Biochemist: The target is an oligoribonuclease from Bacillaceae, possibly just one domain of it: MSQRDSKDHVNKKEAAKKEPTYNKSELVTNANAAFNVSPEVVVGALNSFEKEIFTVDEVKSAINKFMKRKV

The starting binder is a nanobody, numbered sequentially rather than by an antibody scheme: QVQLVESGGGLVQAGGSLRLSCAASGSIGSLNIMGWYRQAPGKERELVAAILSSGRTVYADSVKGRFTISRDNAKNTVYLQMNSLKPEDTAVYYCNFNDLSRRGGPLSIRSYWGKGTPVTVSS

Predicted starting complex, target first:
């Protein structure tokens, strides 16, 4: 059976090891709602990475580094 | 398809100035970010400055106060005015353009890079 209980499915193995990951396009599309920045800021922040999937925490860290350069 | 053409690099004495230009050929949307990156021998490419379609600017700490990024939307051109140049600014400078468009909801990103323009600052 491939169906999952909501609680058991997000148990130790999957919840502890896997943070949700998102495509660059999804992150850019939701920049304002997720990070309170414009979409271009997310593109700029992620532009130096060679990967296309990120956790929310990775994106937040990249945005902080990118925005510190504006001073 | 967009092509980027950089110009304005070259050899300059420390303390001097150069102005880089990067013209984008082709159709560009209203939501984008343009920027300059540089790569010195033996180093990773790093962001120098970026300018958003809103006009907001970002600078690397190492160039703050010395470099100014600007754009001309009518010409689809980004500029980098580099003043008070130091030997550590020696690198190949690449312009970068990211154009964002909506296609039924999600934003698509099209990223373009110039071929690079060498800048050498001698002491």
């Amino acid at each position: 059976m491939s169906q999952r209980d909501s609680k058991d499915h997000v148990n130790k193995k999957e919840a502890a090891k896997k943070e949700p990951t998102y495509n660059k396009s999804e992150l850019v599309t939701n920049a304002n709602a997720a990070f309170n920045v414009s979409p271009e800021v997310v593109v700029g922040a992620l532009n130096s990475f060679e990967k296309e999937i990120f956790t929310v925490d990775e994106v937040k860290s990249a945005i902080n580094k990118f925005m510190k350069r504006k001073v | 398809q967009v092509q980027l053409v950089e110009s304005g690099g070259g050899l300059v004495q420390a303390g001097g100035s150069l102005r880089l230009s990067c013209a984008a050929s082709g159709s560009i949307g209203s939501l984008n970010i343009m920027g300059w990156y540089r790569q010195a021998p033996g180093k990773e490419r790093e962001l120098v400055a970026a300018i958003l379609s809103s006009g907001r600017t970002v600078y690397a700490d190492s160039v703050k106060g010395r470099f100014t990024i600007s754009r001309d939307n009518a010409k689809n051109t980004v500029y980098l005015q580099m003043n008070s140049l130091k030997p550590e600014d020696t690198a190949v400078y690449y312009c970068n353009f990211n154009d964002l468009s909506r296609r039924g909801g999600p934003l698509s990103i099209r990223s373009y890079w110039g071929k690079g323009t060498p800048v050498t600052v001698s002491s």

Where does it sit?

Structural biologist: Across a mostly helical surface that includes target V28, P39, E40, V43, N47 and F66, and along the tail ending at V71. The structures and binding effects all come from computer models, not measurements.

Biochemist: Binder L52, in CDR2, rests against target E40. Is L52F expected to increase affinity?

Structural biologist: No, a decrease is expected. The ring keeps E40 and reaches target V41 and F66, but binder S53 loses its hydrogen bond to E40, and binder A50 its contact with F66. The extra bulk probably displaces these neighbours.

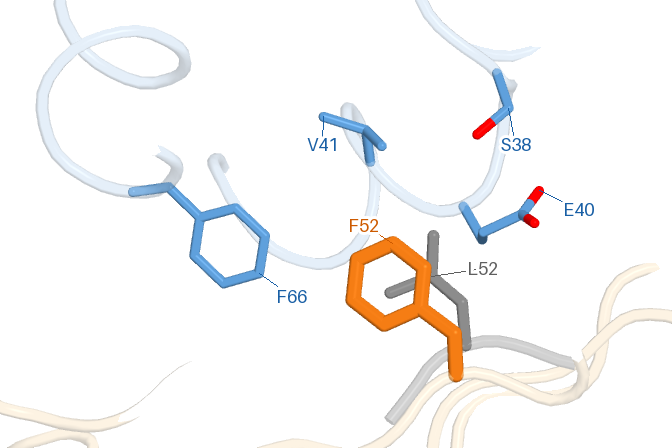
L52F, with the old side chain gray, the new one orange, and target S38, E40, V41 and F66 blue. The close-ups each come from a single predicted structure, whose polar contacts are dashed; only those that persist from model to model count as bonds in the text.

Biochemist: In CDR3, L100 touches target P39 and V43, while R102 grazes target T29. With L100P and R102I, is binding predicted to drop?

Structural biologist: Yes, sharply, and no reliable pose emerges. Proline may distort the loop, though either substitution could be responsible.

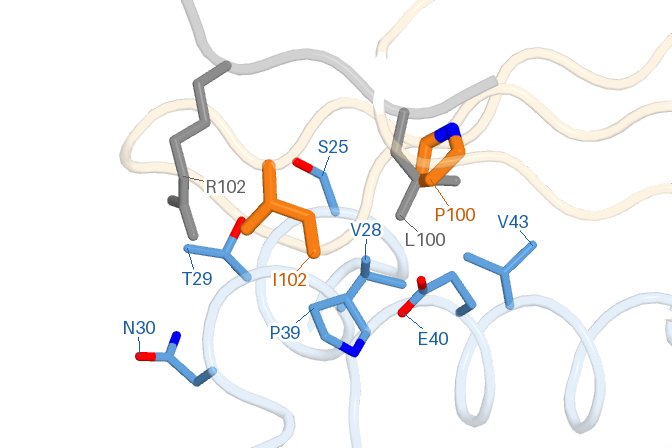
L100P and R102I overlaid on the earlier pose, near target T29, P39 and V43.

Biochemist: CDR3's L107 lies against target V28, T29 and P39, and its backbone hydrogen-bonds to S25 and T29. Does L107P gain or lose affinity?

Structural biologist: It is predicted to lose a great deal, and the mutant cannot be placed confidently. Proline lacks an amide hydrogen and restricts the backbone, which could disrupt those bonds.

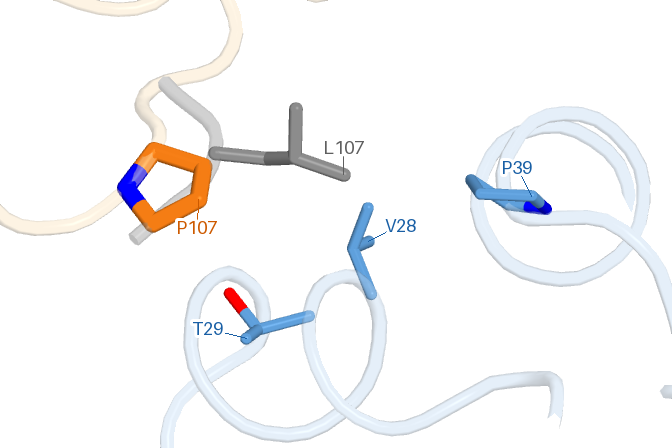
L107P beside target V28, T29 and P39.

Biochemist: Nearby, binder I109 contacts target K24, V28 and V43. Is the binder worse after I109V?

Structural biologist: No, predicted binding is about the same. Valine keeps V28 and V43, suggesting the K24 contact matters little. Isoleucine stays.

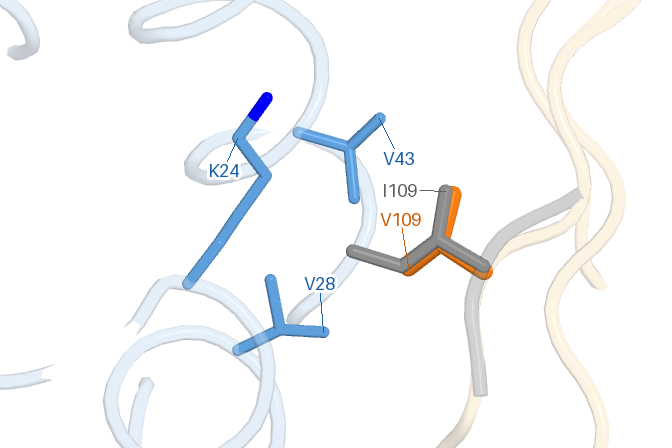
I109V with target K24, V28 and V43.

Biochemist: V58, in CDR2, meets target F66 and R69. Is V58F a gain-of-affinity substitution?

Structural biologist: Yes, predicted affinity improves, making this the best design so far. The ring adds target M67 and K70, probably covering surface that valine cannot reach. Binder K64 also gains contact with R69 and a hydrogen bond to the backbone of target K68.

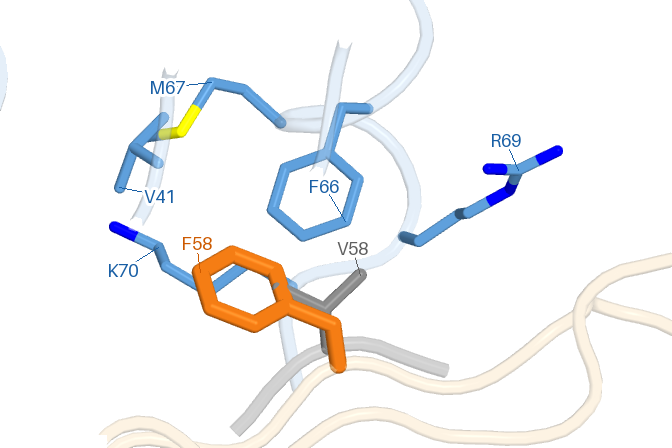
V58F among target F66, M67, R69 and K70.

Biochemist: Binder L100 and L107 share target P39, and touch V43 and V28 respectively. Would you keep or drop a mutant with L100E and L107E?

Structural biologist: Drop it; computed binding suffers badly, with no dependable pose. Burying carboxylates against this nonpolar patch is probably costly, though their effects cannot be separated.

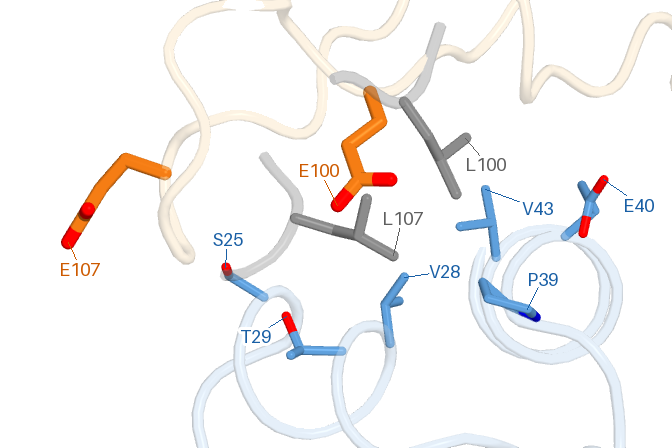
L100E and L107E overlaid on the earlier pose, near target V28, P39, E40 and V43.

Biochemist: CDR1's L31 leans on target E40. Should L31G increase affinity?

Structural biologist: No, a large decrease is expected. Glycine makes no lasting contact, and binder I109 loses target V43. A more flexible CDR1 might shift how the whole binder sits.

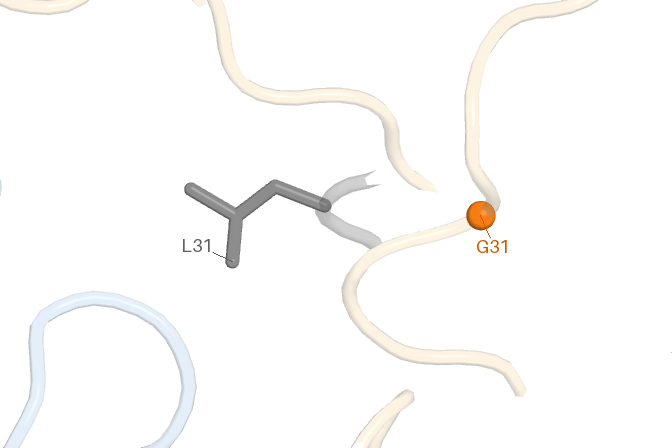
L31G, with the earlier binder overlaid on the new pose.

Biochemist: Back in CDR3, L107 covers target V28, T29 and P39, and S108 brushes target S25. Suppose L107Y and S108R are introduced. Does predicted binding drop?

Structural biologist: No, it's predicted to rise, and both join V58F in the best design so far. Tyrosine keeps leucine's contacts and backbone bonds, while arginine finds no steady partner. The ring may fill the patch better, but neither substitution can take the credit alone.

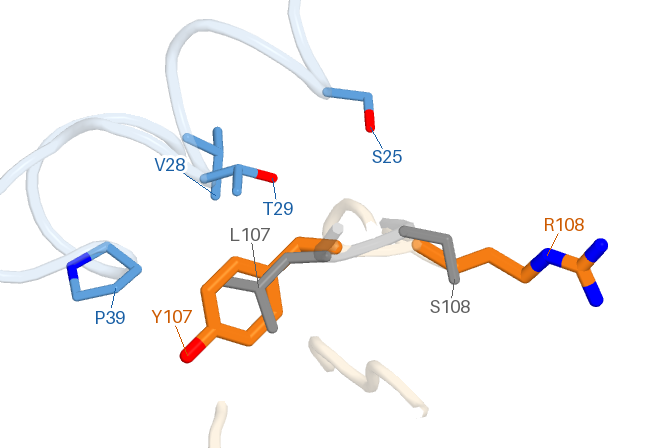
L107Y and S108R beside target S25, V28, T29 and P39.

Biochemist: Binder F58 contacts target F66, M67, R69 and K70, and binder L100 contacts P39 and V43. Do F58R and L100F together gain or lose affinity?

Structural biologist: They lose heavily in the prediction, leaving the pose uncertain. Arginine may be repelled by R69 and K70, or phenylalanine may crowd the patch at P39.

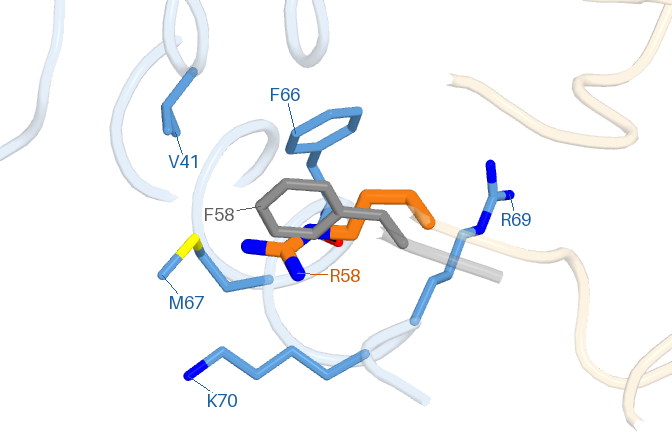
F58R with target F66, M67, R69 and K70.

Biochemist: Binder Y107 now sits on target V28, T29 and P39. Is Y107T worse than the best design so far?

Structural biologist: Yes, it's modelled to bind worse. Threonine keeps the backbone bonds and adds a hydrogen bond to T29, but loses P39. Nonpolar coverage seems worth more here than the extra bond.

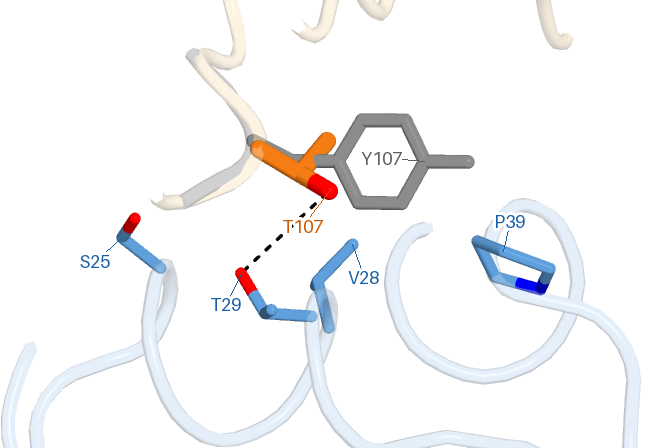
Y107T near target S25, V28, T29 and P39.

Biochemist: CDR2's S53 hydrogen-bonds to target E40. Does S53Y, paired with Y107V on that V28 and P39 patch, bring a gain?

Structural biologist: No, the pair reduces predicted affinity. Y53 has no stable contact, and V107 keeps the backbone bonds but misses P39, as threonine does. Either loss could contribute.

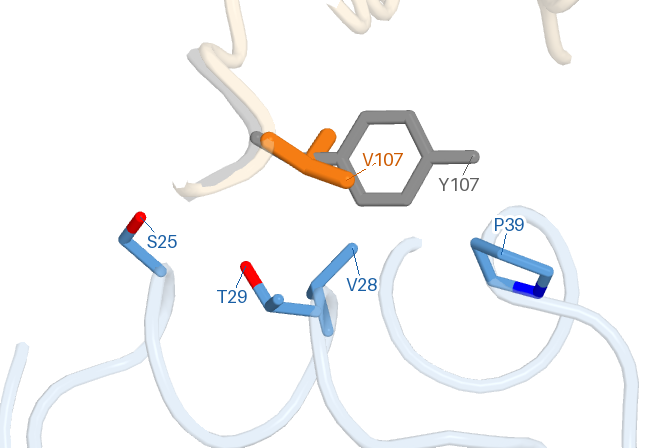
Y107V near target S25, V28, T29 and P39.

Biochemist: CDR2's R56 lies against target K70, a like charge, and CDR3's N96 hydrogen-bonds to target N47. Keep or drop R56Y with N96W?

Structural biologist: Drop it; predicted binding is far weaker, without a convincing pose. Tryptophan may not fit beside N47, outweighing any relief of charge repulsion, though replacing R56 could itself hurt.

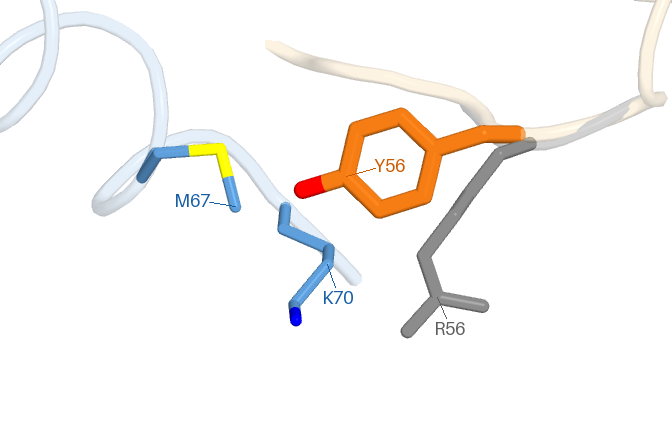
R56Y overlaid on the earlier pose, with target M67 and K70.

Biochemist: At those same positions, facing target K70 and N47, are R56W and N96S expected to increase affinity?

Structural biologist: No, a steep decrease is expected, again with no trustworthy pose. Both mutants may miss asparagine's bond to N47, but both also put an aromatic at binder position 56, so the cause stays open.

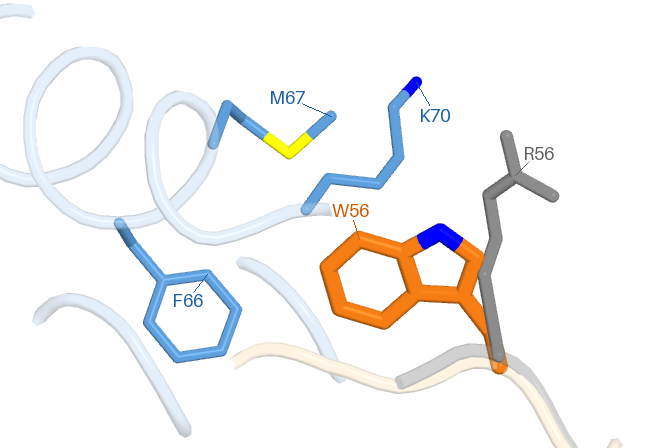
R56W overlaid on the earlier pose, with target F66, M67 and K70.

Biochemist: Y59, in CDR2, pairs backbone to backbone with target R69 and touches V71. Assuming Y59L, is binding predicted to drop?

Structural biologist: No, it's predicted to rise, so Y59L is carried forward. Leucine keeps the same hydrogen bond and packing partner, so the contacts don't explain the gain.

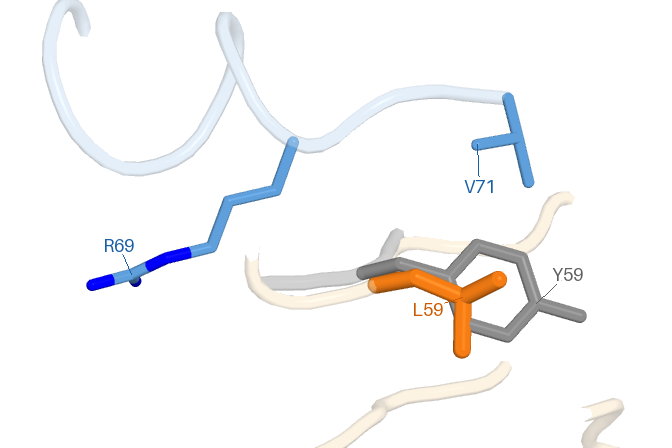
Y59L beside target R69 and V71.

Biochemist: CDR3's D99 has no persistent contact with the target. Does D99N gain or lose affinity?

Structural biologist: Neither; computed affinity is conserved, and aspartate stays. Asparagine finds no partner either, which probably explains it, although binder L100 picks up target E40.

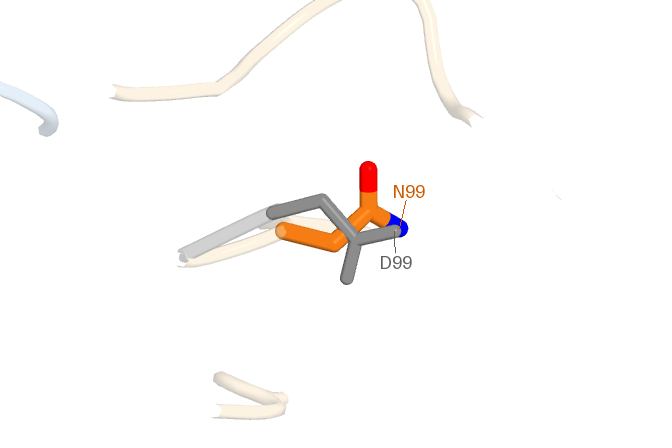
D99N in the binder.

Biochemist: S111, also in CDR3, only skims target N47. Is the binder worse after S111T?

Structural biologist: No, it's expected to bind about the same, so serine stays. Binder L100 again reaches target E40, but threonine still only skims N47, probably too lightly to matter.

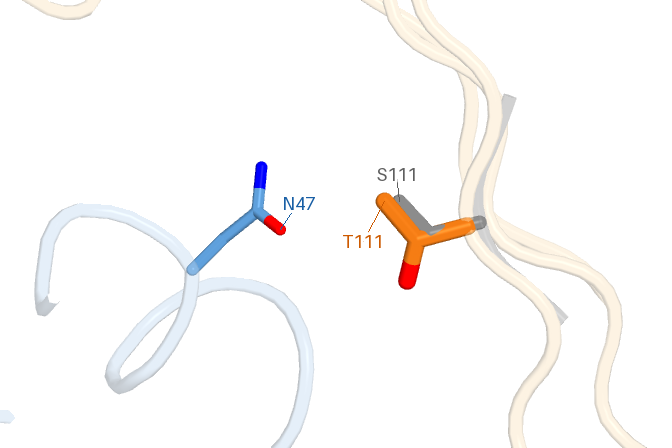
S111T beside target N47.

Biochemist: Which design is best overall?

Structural biologist: The one with V58F, Y59L, L107Y and S108R. It has a confidently modelled interface and is predicted to bind far better than the start: QVQLVESGGGLVQAGGSLRLSCAASGSIGSLNIMGWYRQAPGKERELVAAILSSGRTFLADSVKGRFTISRDNAKNTVYLQMNSLKPEDTAVYYCNFNDLSRRGGPYRIRSYWGKGTPVTVSS

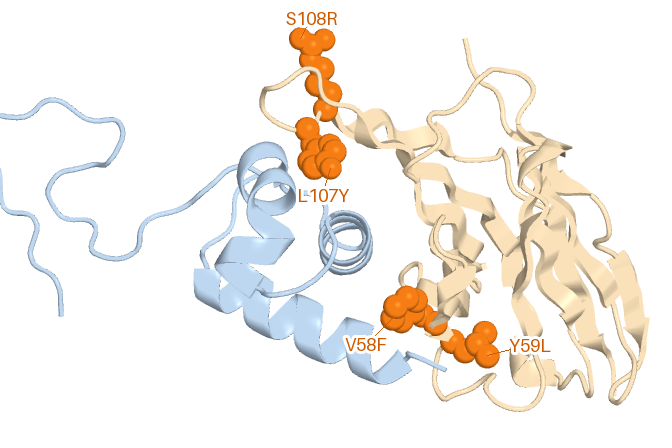
The final complex, with the target pale blue, the binder pale orange and the changed side chains as orange spheres.

Biochemist: What does this target want from a binder?

Structural biologist: The predictions favor large, mostly nonpolar side chains on two patches. In CDR2, that means phenylalanine at 58 against target F66 and M67, with leucine at 59 pairing its backbone with the target's tail. In CDR3, it means leucine at 100 on target P39 and V43, isoleucine or valine at 109, and a residue at 107 that reaches P39 while keeping its backbone bonds. Tyrosine does best there, in company with R108.

They also favor retaining binder L31, L52 and S53 around target E40, and N96 at target N47, though S53 and N96 change only in double mutants. Avoid glycine at 31, phenylalanine at 52, and proline or short side chains at 107. Less certainly, since the evidence comes from paired substitutions, avoid charges at 58, 100 and 107, and aromatics at 56.